# Tuning a nanobody against a Clostridium STAS-like domain

The starting design was a 112-residue nanobody set against the helices and strands of its target, a STAS-like domain-containing protein from an unclassified Clostridium. Every structure and binding change described here is a computational prediction rather than an experimental observation.

Target sequence: MENEIKLFDVISSNNAETPTQGDLAYNEILPIIRDFLVKEKRFYINFENINNITTAFLNNSIGKLFFELDGKKLEELMAFRGFVNQSQVKTLRHSIANAISLSRVNYKKVSN

Starting nanobody: EVQLVESGGGLVQAGGSLRLSCVASGIGSNLNDMAWYRQPPGNERDWVATIFYGVISYADSVKGRFTVSRDNAKNTLYLQMNSLEPEDTATYYCWDVSKKIWGQGTLVTVSS

Folding the sequences together gives this model.
Amino acid sequence: MENEIKLFDVISSNNAETPTQGDLAYNEILPIIRDFLVKEKRFYINFENINNITTAFLNNSIGKLFFELDGKKLEELMAFRGFVNQSQVKTLRHSIANAISLSRVNYKKVSN
Amino acid sequence: EVQLVESGGGLVQAGGSLRLSCVASGIGSNLNDMAWYRQPPGNERDWVATIFYGVISYADSVKGRFTVSRDNAKNTLYLQMNSLEPEDTATYYCWDVSKKIWGQGTLVTVSS
Repeated sequence: MENEIKLFDVISSNNAETPTQGDLAYNEILPIIRDFLVKEKRFYINFENINNITTAFLNNSIGKLFFELDGKKLEELMAFRGFVNQSQVKTLRHSIANAISLSRVNYKKVSN
Repeated sequence: EVQLVESGGGLVQAGGSLRLSCVASGIGSNLNDMAWYRQPPGNERDWVATIFYGVISYADSVKGRFTVSRDNAKNTLYLQMNSLEPEDTATYYCWDVSKKIWGQGTLVTVSS
């Protein structure tokens, strides 16, 4: 019923640690997620059974989506589940925040 | 400019319930990375709950009693507070984690 990508099924590992794993995961999930965005379907990326997660992995897997796909649609349609602790959530938050900031095509000067 | 407006606070007897609302408005507003904080009289702001792309986490002191939800169509974040105790007395704030914007707060007073 719900559209879901189980990350464990994508990387076949309890550990999501390396940039290379990230790139491989990205290549597999990108066409699936592109299709969800085109059809305007909400979807989840499920981190169940993933014990270790790094920013290197996340930047190359999920962060890269913001450079290739419509970032506004990603923010509207993409969600997450399956984290077991706050450290994993904080790591993902940092990766997504950085990707959103860097992927915007019109860099604005930061005026504070 | 994103703005956050909390409402729903008031006086309630111990054991009672309240639902707080946080309405987000402005260009770029969304509810993907939000938190609830509370500030008891004379104390610092304490974390209550966070939502990040569907992942919700609670402080131990409120688990099982408070529930975060959102209505994306209304761009509104909710905090359902049940089984309220006098120590829940505080000004409650919503916080946009990514944009670092506070709401003005809504006062909750729980009497014995």

Residues are numbered sequentially along each chain, not by an antibody scheme. The binder's CDR2 loop formed the centre of the interface. Its F52 nestled among target F80, V89, L92, R93 and I96, while its Y53 made a backbone-to-backbone hydrogen bond with target F80. On the flanks, N30 and N32 of CDR1 hydrogen-bonded to target E75, and binder D33 formed a salt bridge with target R93.

Each trial mutated the parent sequence, meaning the best nanobody up to that point.

## Trial 1: Y53N

Asparagine replaced binder Y53, which lay against target E75, F80 and I96. Predicted affinity fell sharply, and the variant could not be placed reliably on the target. A small polar amide probably could not stand in for an aromatic ring on this largely hydrophobic surface.

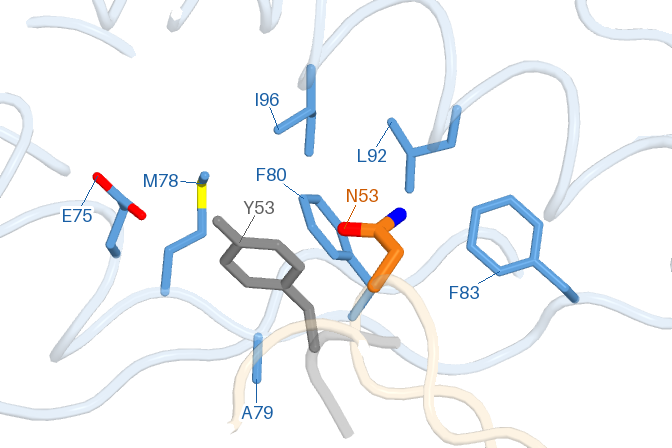
Y53N overlaid on the parent pose near target E75, F80 and I96, with the old side chain gray, the new one orange and target residues blue. In every panel, a dashed line is a polar contact in that particular model; a bond that most other predictions lack is treated as absent in the text.

## Trial 2: V55A

Binder V55, in contact with target F80 and F83, was trimmed to alanine. The modelled interface improved, and V55A entered the parent sequence. Alanine kept only the contact with target F83, which suggests that branched valine had been a little bulky for this spot.

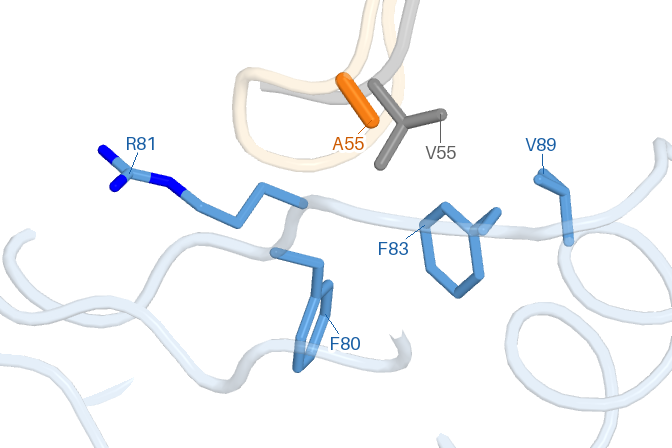
V55A beside target F80, F83 and V89.

## Trial 3: Y53E

In the new parent sequence, Y53 rested on target M78, F80 and I96. Changing it to glutamate was predicted to weaken binding greatly, and no dependable pose emerged. Losing the ring while bringing a charge up to nonpolar side chains was the likely cost.

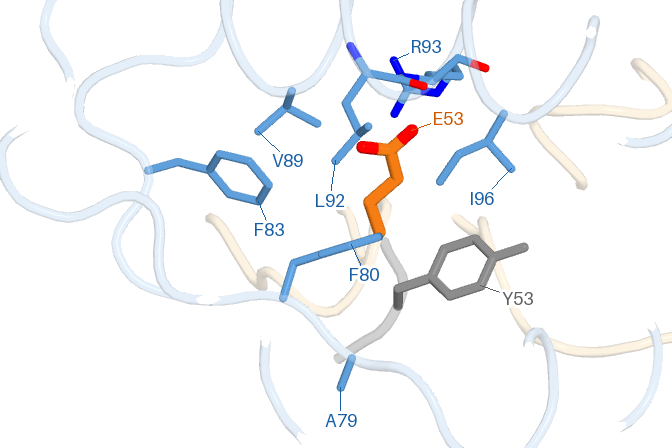
Y53E overlaid on the parent pose near target F80, L92 and I96.

## Trial 4: Y53F + S98W

Binder Y53, on that same patch, lost its hydroxyl, while S98 in CDR3, which had no lasting target contact, became tryptophan. The modelled interaction got much weaker.

Both new rings reached target E75 and I100, and the tryptophan also met target R104. The nanobody shifted, breaking the hydrogen bond from its N30 to target E75 and parting its F52 from target F80. The rings may have competed for space, though this trial alone could not separate their effects.

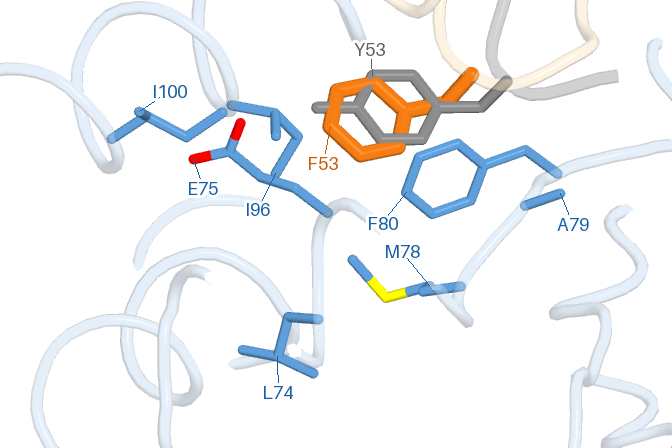
Y53F among target E75, F80, I96 and I100.

## Trial 5: Y53F + S57T + S98W

The same pair was joined by threonine in place of binder S57, which hydrogen-bonded to target Q86. Predicted affinity dropped far below that of the parent sequence. There was no trustworthy structure to interpret, but threonine evidently did not rescue the pair.

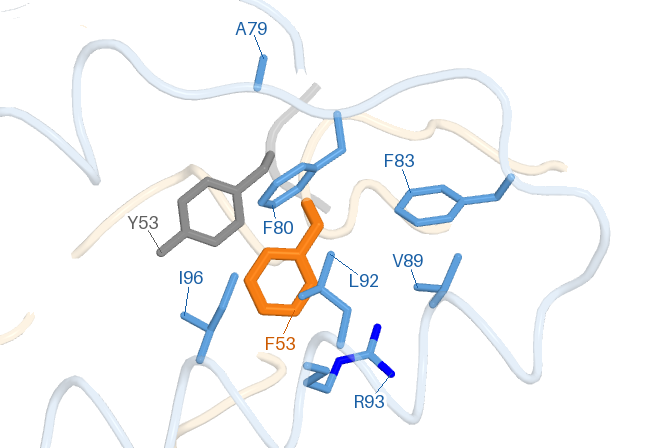
Y53F overlaid on the parent pose near target F80, R93 and I96.

## Trial 6: D33S + Y53N + V97I

This trial changed binder D33 and V97, both neighbours of target R93, along with Y53 over target F80. The modelled interface deteriorated severely, leaving the pose uncertain. Y53N had already been damaging alone, and removing the aspartate's salt bridge may have added to the harm.

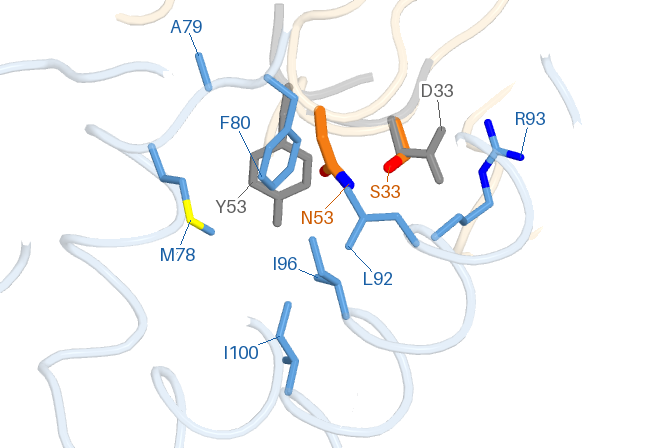
Y53N and D33S overlaid on the parent pose near target F80, R93 and I96.

## Trial 7: G54V + S57V + V97S

Valines replaced binder G54, which grazed target F80, and binder S57, the partner of target Q86. Binder V97, next to target R93, became serine. Together these were predicted to weaken binding by a wide margin. No clear binding mode remained, so crowding in CDR2, a lost hydrogen bond and reduced packing were all possible causes.

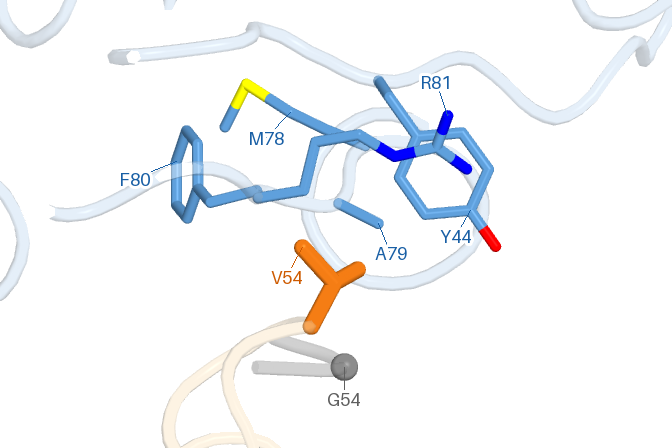
G54V overlaid on the parent pose near target Y44, A79 and F80.

## Trial 8: Y53F

Binder Y53, still against target M78, F80 and I96, became phenylalanine with no other mutation. Predicted affinity was essentially unchanged, and the parent sequence kept its tyrosine.

F53 preserved the backbone hydrogen bond and the packing with target M78 and F80, trading target I96 for E75 and I100. The hydroxyl therefore seemed dispensable. That pointed to S98W, alone or in combination with Y53F, as the problem in trial 4.

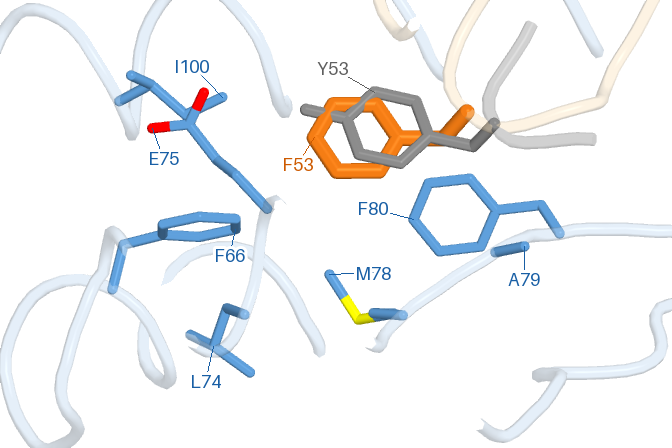
Y53F among target E75, M78, F80 and I100.

## Trial 9: Y53L + S57H

Leucine took the place of binder Y53 over target F80, and histidine replaced binder S57 beside target Q86. The modelled interaction became far weaker.

L53 kept the backbone bond and touched target E75 and F80, while H57 leaned on target Q86 and V89. However, binder N30 and N32 lost their hydrogen bonds to target E75. Either leucine's different shape or histidine's bulk could have loosened that side of the interface.

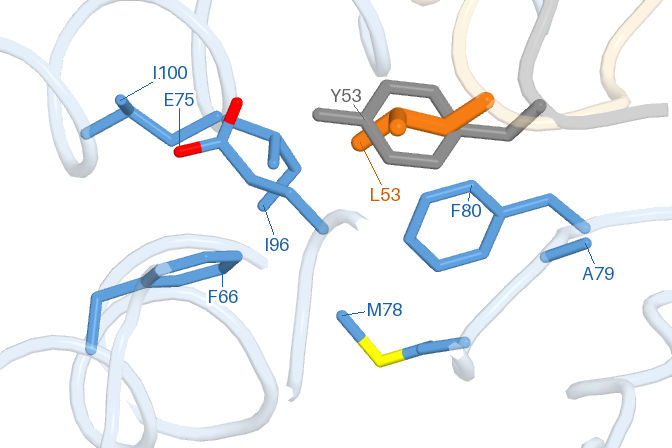
Y53L near target E75, M78, F80 and I96.

## Trial 10: N30S + N32G

Binder N30 and N32 both hydrogen-bonded to target E75, the latter to its backbone. Shortening them to serine and glycine made predicted affinity fall.

The new residues only brushed target E75. The nanobody moved, bringing its S98 against target A97 and drawing its A55 away from target F83. The asparagines had probably helped hold its orientation.

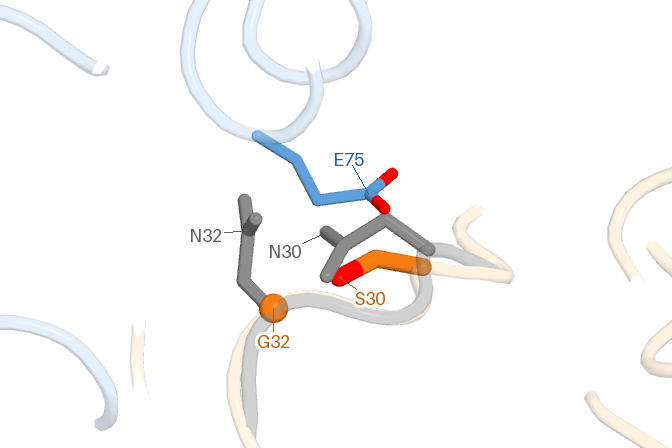
N30S and N32G beside target E75, with the parent overlaid on the new pose.

## Trial 11: F52H + Y53L + V97A

Binder F52 lay among target F80, V89, L92 and R93, binder Y53 covered the adjoining patch, and binder V97 touched target R93. With all three replaced, the modelled interface deteriorated drastically and no reliable placement was found. Reducing so much nonpolar surface at once plausibly undermined the core, though no single mutation could be blamed.

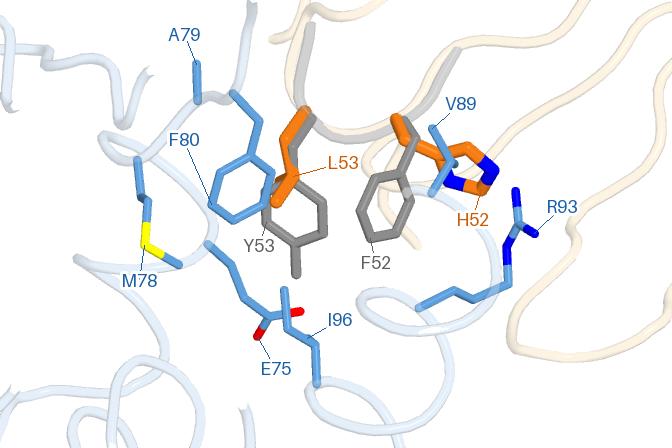
F52H and Y53L overlaid on the parent pose near target F80, V89, R93 and I96.

## Trial 12: Y53F + G54D

Phenylalanine again replaced binder Y53 on target M78, F80 and I96, while binder G54, only just in reach of target F80, became aspartate. The pair was predicted to strengthen binding, and both mutations joined the parent sequence.

In a shifted pose, D54 formed a salt bridge with target R42, hydrogen-bonded to target Y44 and nestled against target Y44 and A79. F53 kept its backbone bond. Since Y53F alone had been neutral, the gain most likely came from the aspartate, whose carboxylate suited an arginine and a tyrosine hydroxyl that the binder had not been using.

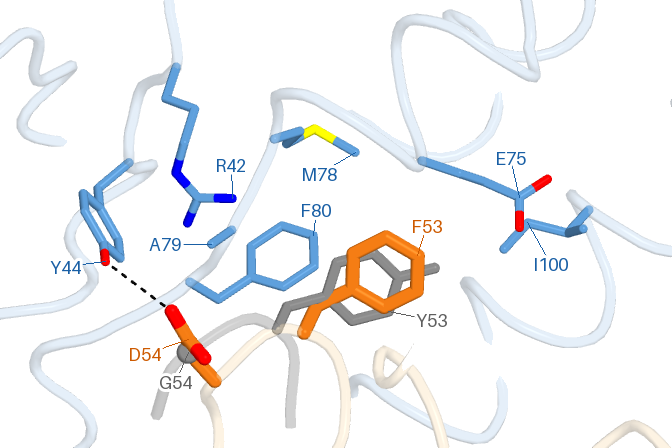
Y53F and G54D with target R42, Y44, A79, F80 and I100.

## Trial 13: N32Y + S57D

Binder N32, bonded to the backbone of target E75, became tyrosine, and binder S57, now resting on target Q86, became aspartate. Predicted affinity fell steeply. Without a credible pose the cause stayed open: the ring may have been too large, or the new charge poorly accommodated.

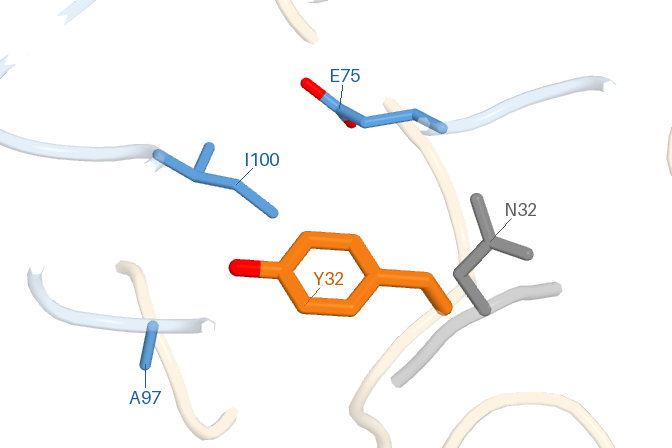
N32Y near target E75, A97 and I100.

## Trial 14: A55G + Y58R

Glycine replaced binder A55, which touched target F83 and V89. Arginine replaced binder Y58, which had a backbone hydrogen bond with target Q86. The modelled interaction got much weaker, and the complex had no well-defined arrangement. Glycine may have cost both packing and loop rigidity, but the arginine's charge could also have contributed.

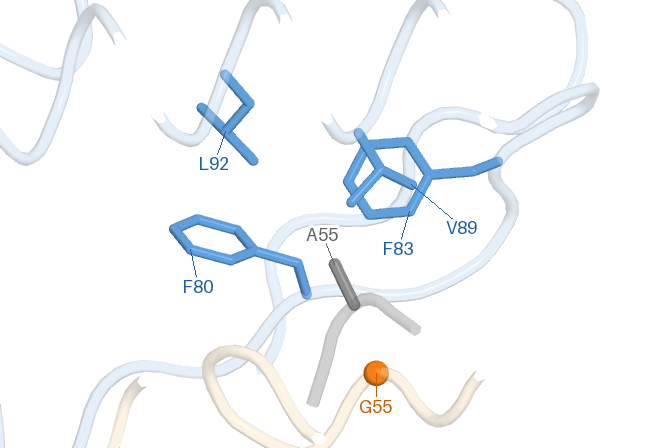
A55G near target F80, F83, V89 and L92.

## Trial 15: S29A + T50Y + S98W

None of binder S29, T50 and S98 touched the target consistently. Turning them into alanine, tyrosine and tryptophan was predicted to weaken binding substantially.

A29 stayed out of contact. Y50 hydrogen-bonded to target Q86 and met target V89 and R93, while W98 spread over target E75, I96, A97 and I100. But the pose changed, pulling binder F52 off target I96 and A97 and binder F53 off target E75. The added contacts apparently came at the expense of the core's fit.

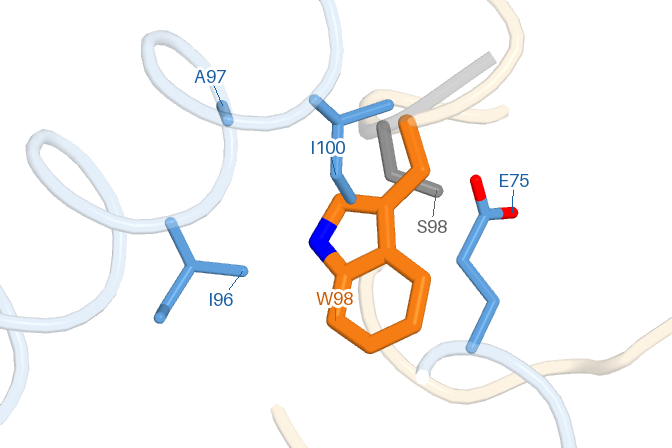
S98W near target E75, I96, A97 and I100, with the parent overlaid on the new pose.

## Trial 16: Y58L

Binder Y58, linked to target Q86 by a backbone hydrogen bond, became leucine. Predicted affinity held about level, and the parent sequence stayed as it was. L58 made the same bond, as might be expected of an interaction that did not involve the ring.

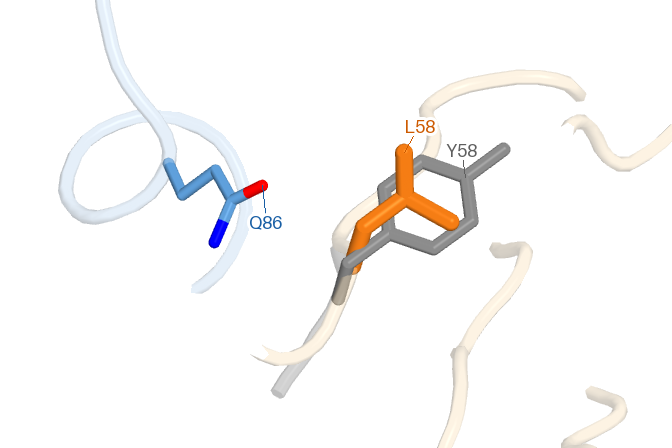
Y58L beside target Q86.

## Trial 17: N32S + I56V + Y58L

Y58L was combined with serine at binder N32, the partner of target E75's backbone, and valine at binder I56, which skimmed target Q86 and V89. The modelled interface deteriorated.

S32 still hydrogen-bonded to target E75, and the central rings gained some packing, but binder D54 lost its hold on target Y44. That loss may explain the result. With Y58L neutral alone, suspicion fell on the other mutations or on the combination.

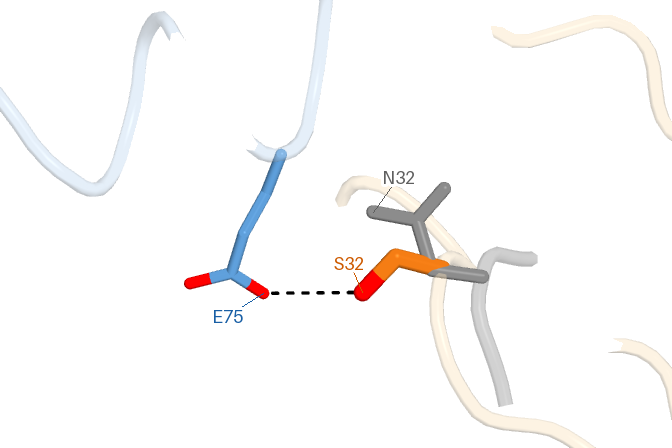
N32S beside target E75.

## Trial 18: F52L + A55V + S57D

Binder F52, by now against target L92, R93, I96 and A97, became leucine. Binder A55, on target F83 and V89, reverted to valine, and binder S57, on target Q86, became aspartate. A large fall in predicted affinity followed, with no convincing pose. Undoing V55A probably hurt, but its share could not be separated from the lost ring or the added charge.

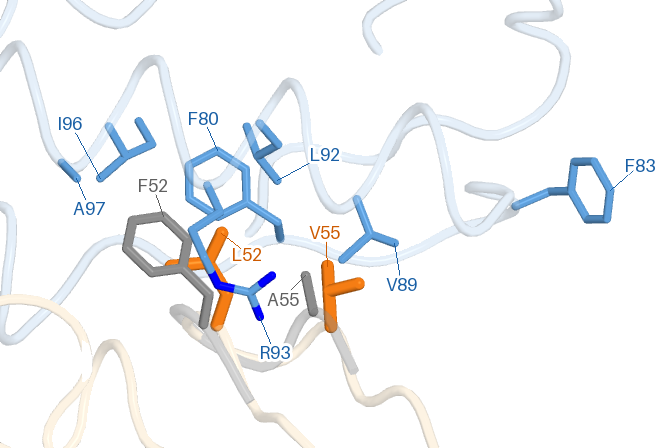
F52L and A55V near target F83, V89, L92, R93 and I96.

## Trial 19: L31T + I56E + S57T

Binder L31 had no persistent target contact, binder I56 lay at the fringe of target Q86 and V89, and binder S57 rested on target Q86. With threonine, glutamate and threonine in their places, the modelled interaction got stronger, and all three were kept.

T57 touched target V89 as well as Q86, plausibly through its extra methyl group. T31 remained out of contact and E56 stayed peripheral. Closer packing was a reasonable explanation, although none of the three was tested alone.

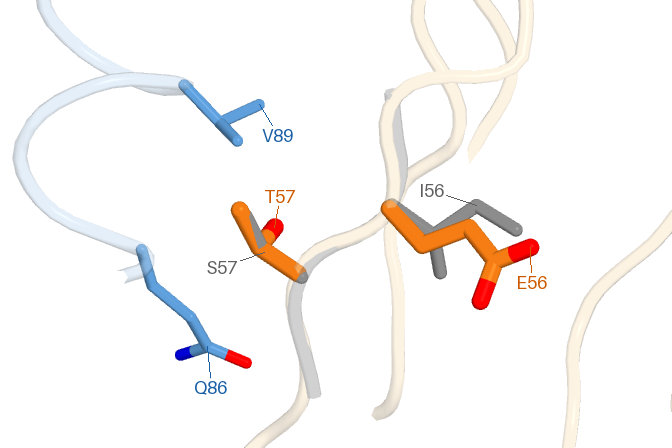
S57T and I56E beside target Q86 and V89.

## The final design

The best design carried L31T + Y53F + G54D + V55A + I56E + S57T. Its predicted affinity was far above the starting nanobody's, and its interface was modelled with confidence. One possible strain remained, as framework R70 of the binder sat near the similarly charged target R42.

Final sequence: EVQLVESGGGLVQAGGSLRLSCVASGIGSNTNDMAWYRQPPGNERDWVATIFFDAETYADSVKGRFTVSRDNAKNTLYLQMNSLEPEDTATYYCWDVSKKIWGQGTLVTVSS

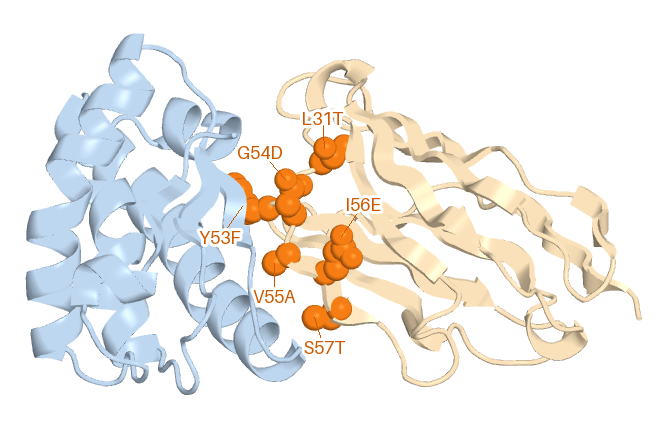
The final complex, with the target pale blue, the binder pale orange and side chains that differ from the start as orange spheres.

## What this target wants from a binder

The predictions favored an interface carried by CDR2. Binder position 53 did best with an aromatic ring, either tyrosine or phenylalanine, and its backbone bonded to target F80. Phenylalanine at binder position 52 fitted the target helix around L92 to A97, though alternatives were tried only alongside other mutations.

Around that core, the models preferred aspartate at binder position 54 facing target R42 and Y44, and a small alanine at 55 against target F83. Threonine at 57 suited target Q86 and V89 in the best combination. Binder N32 and D33 supplied polar anchors to target E75 and R93, while binder position 58 accepted either tyrosine or leucine.

The predictions argued against asparagine or glutamate at binder position 53 and against shortening both CDR1 asparagines. Every combination containing S57D or S98W also fared badly. Where bulky additions made new contacts but displaced the central rings, predicted affinity fell, so the favored route was small, chemically matched changes around the aromatic core.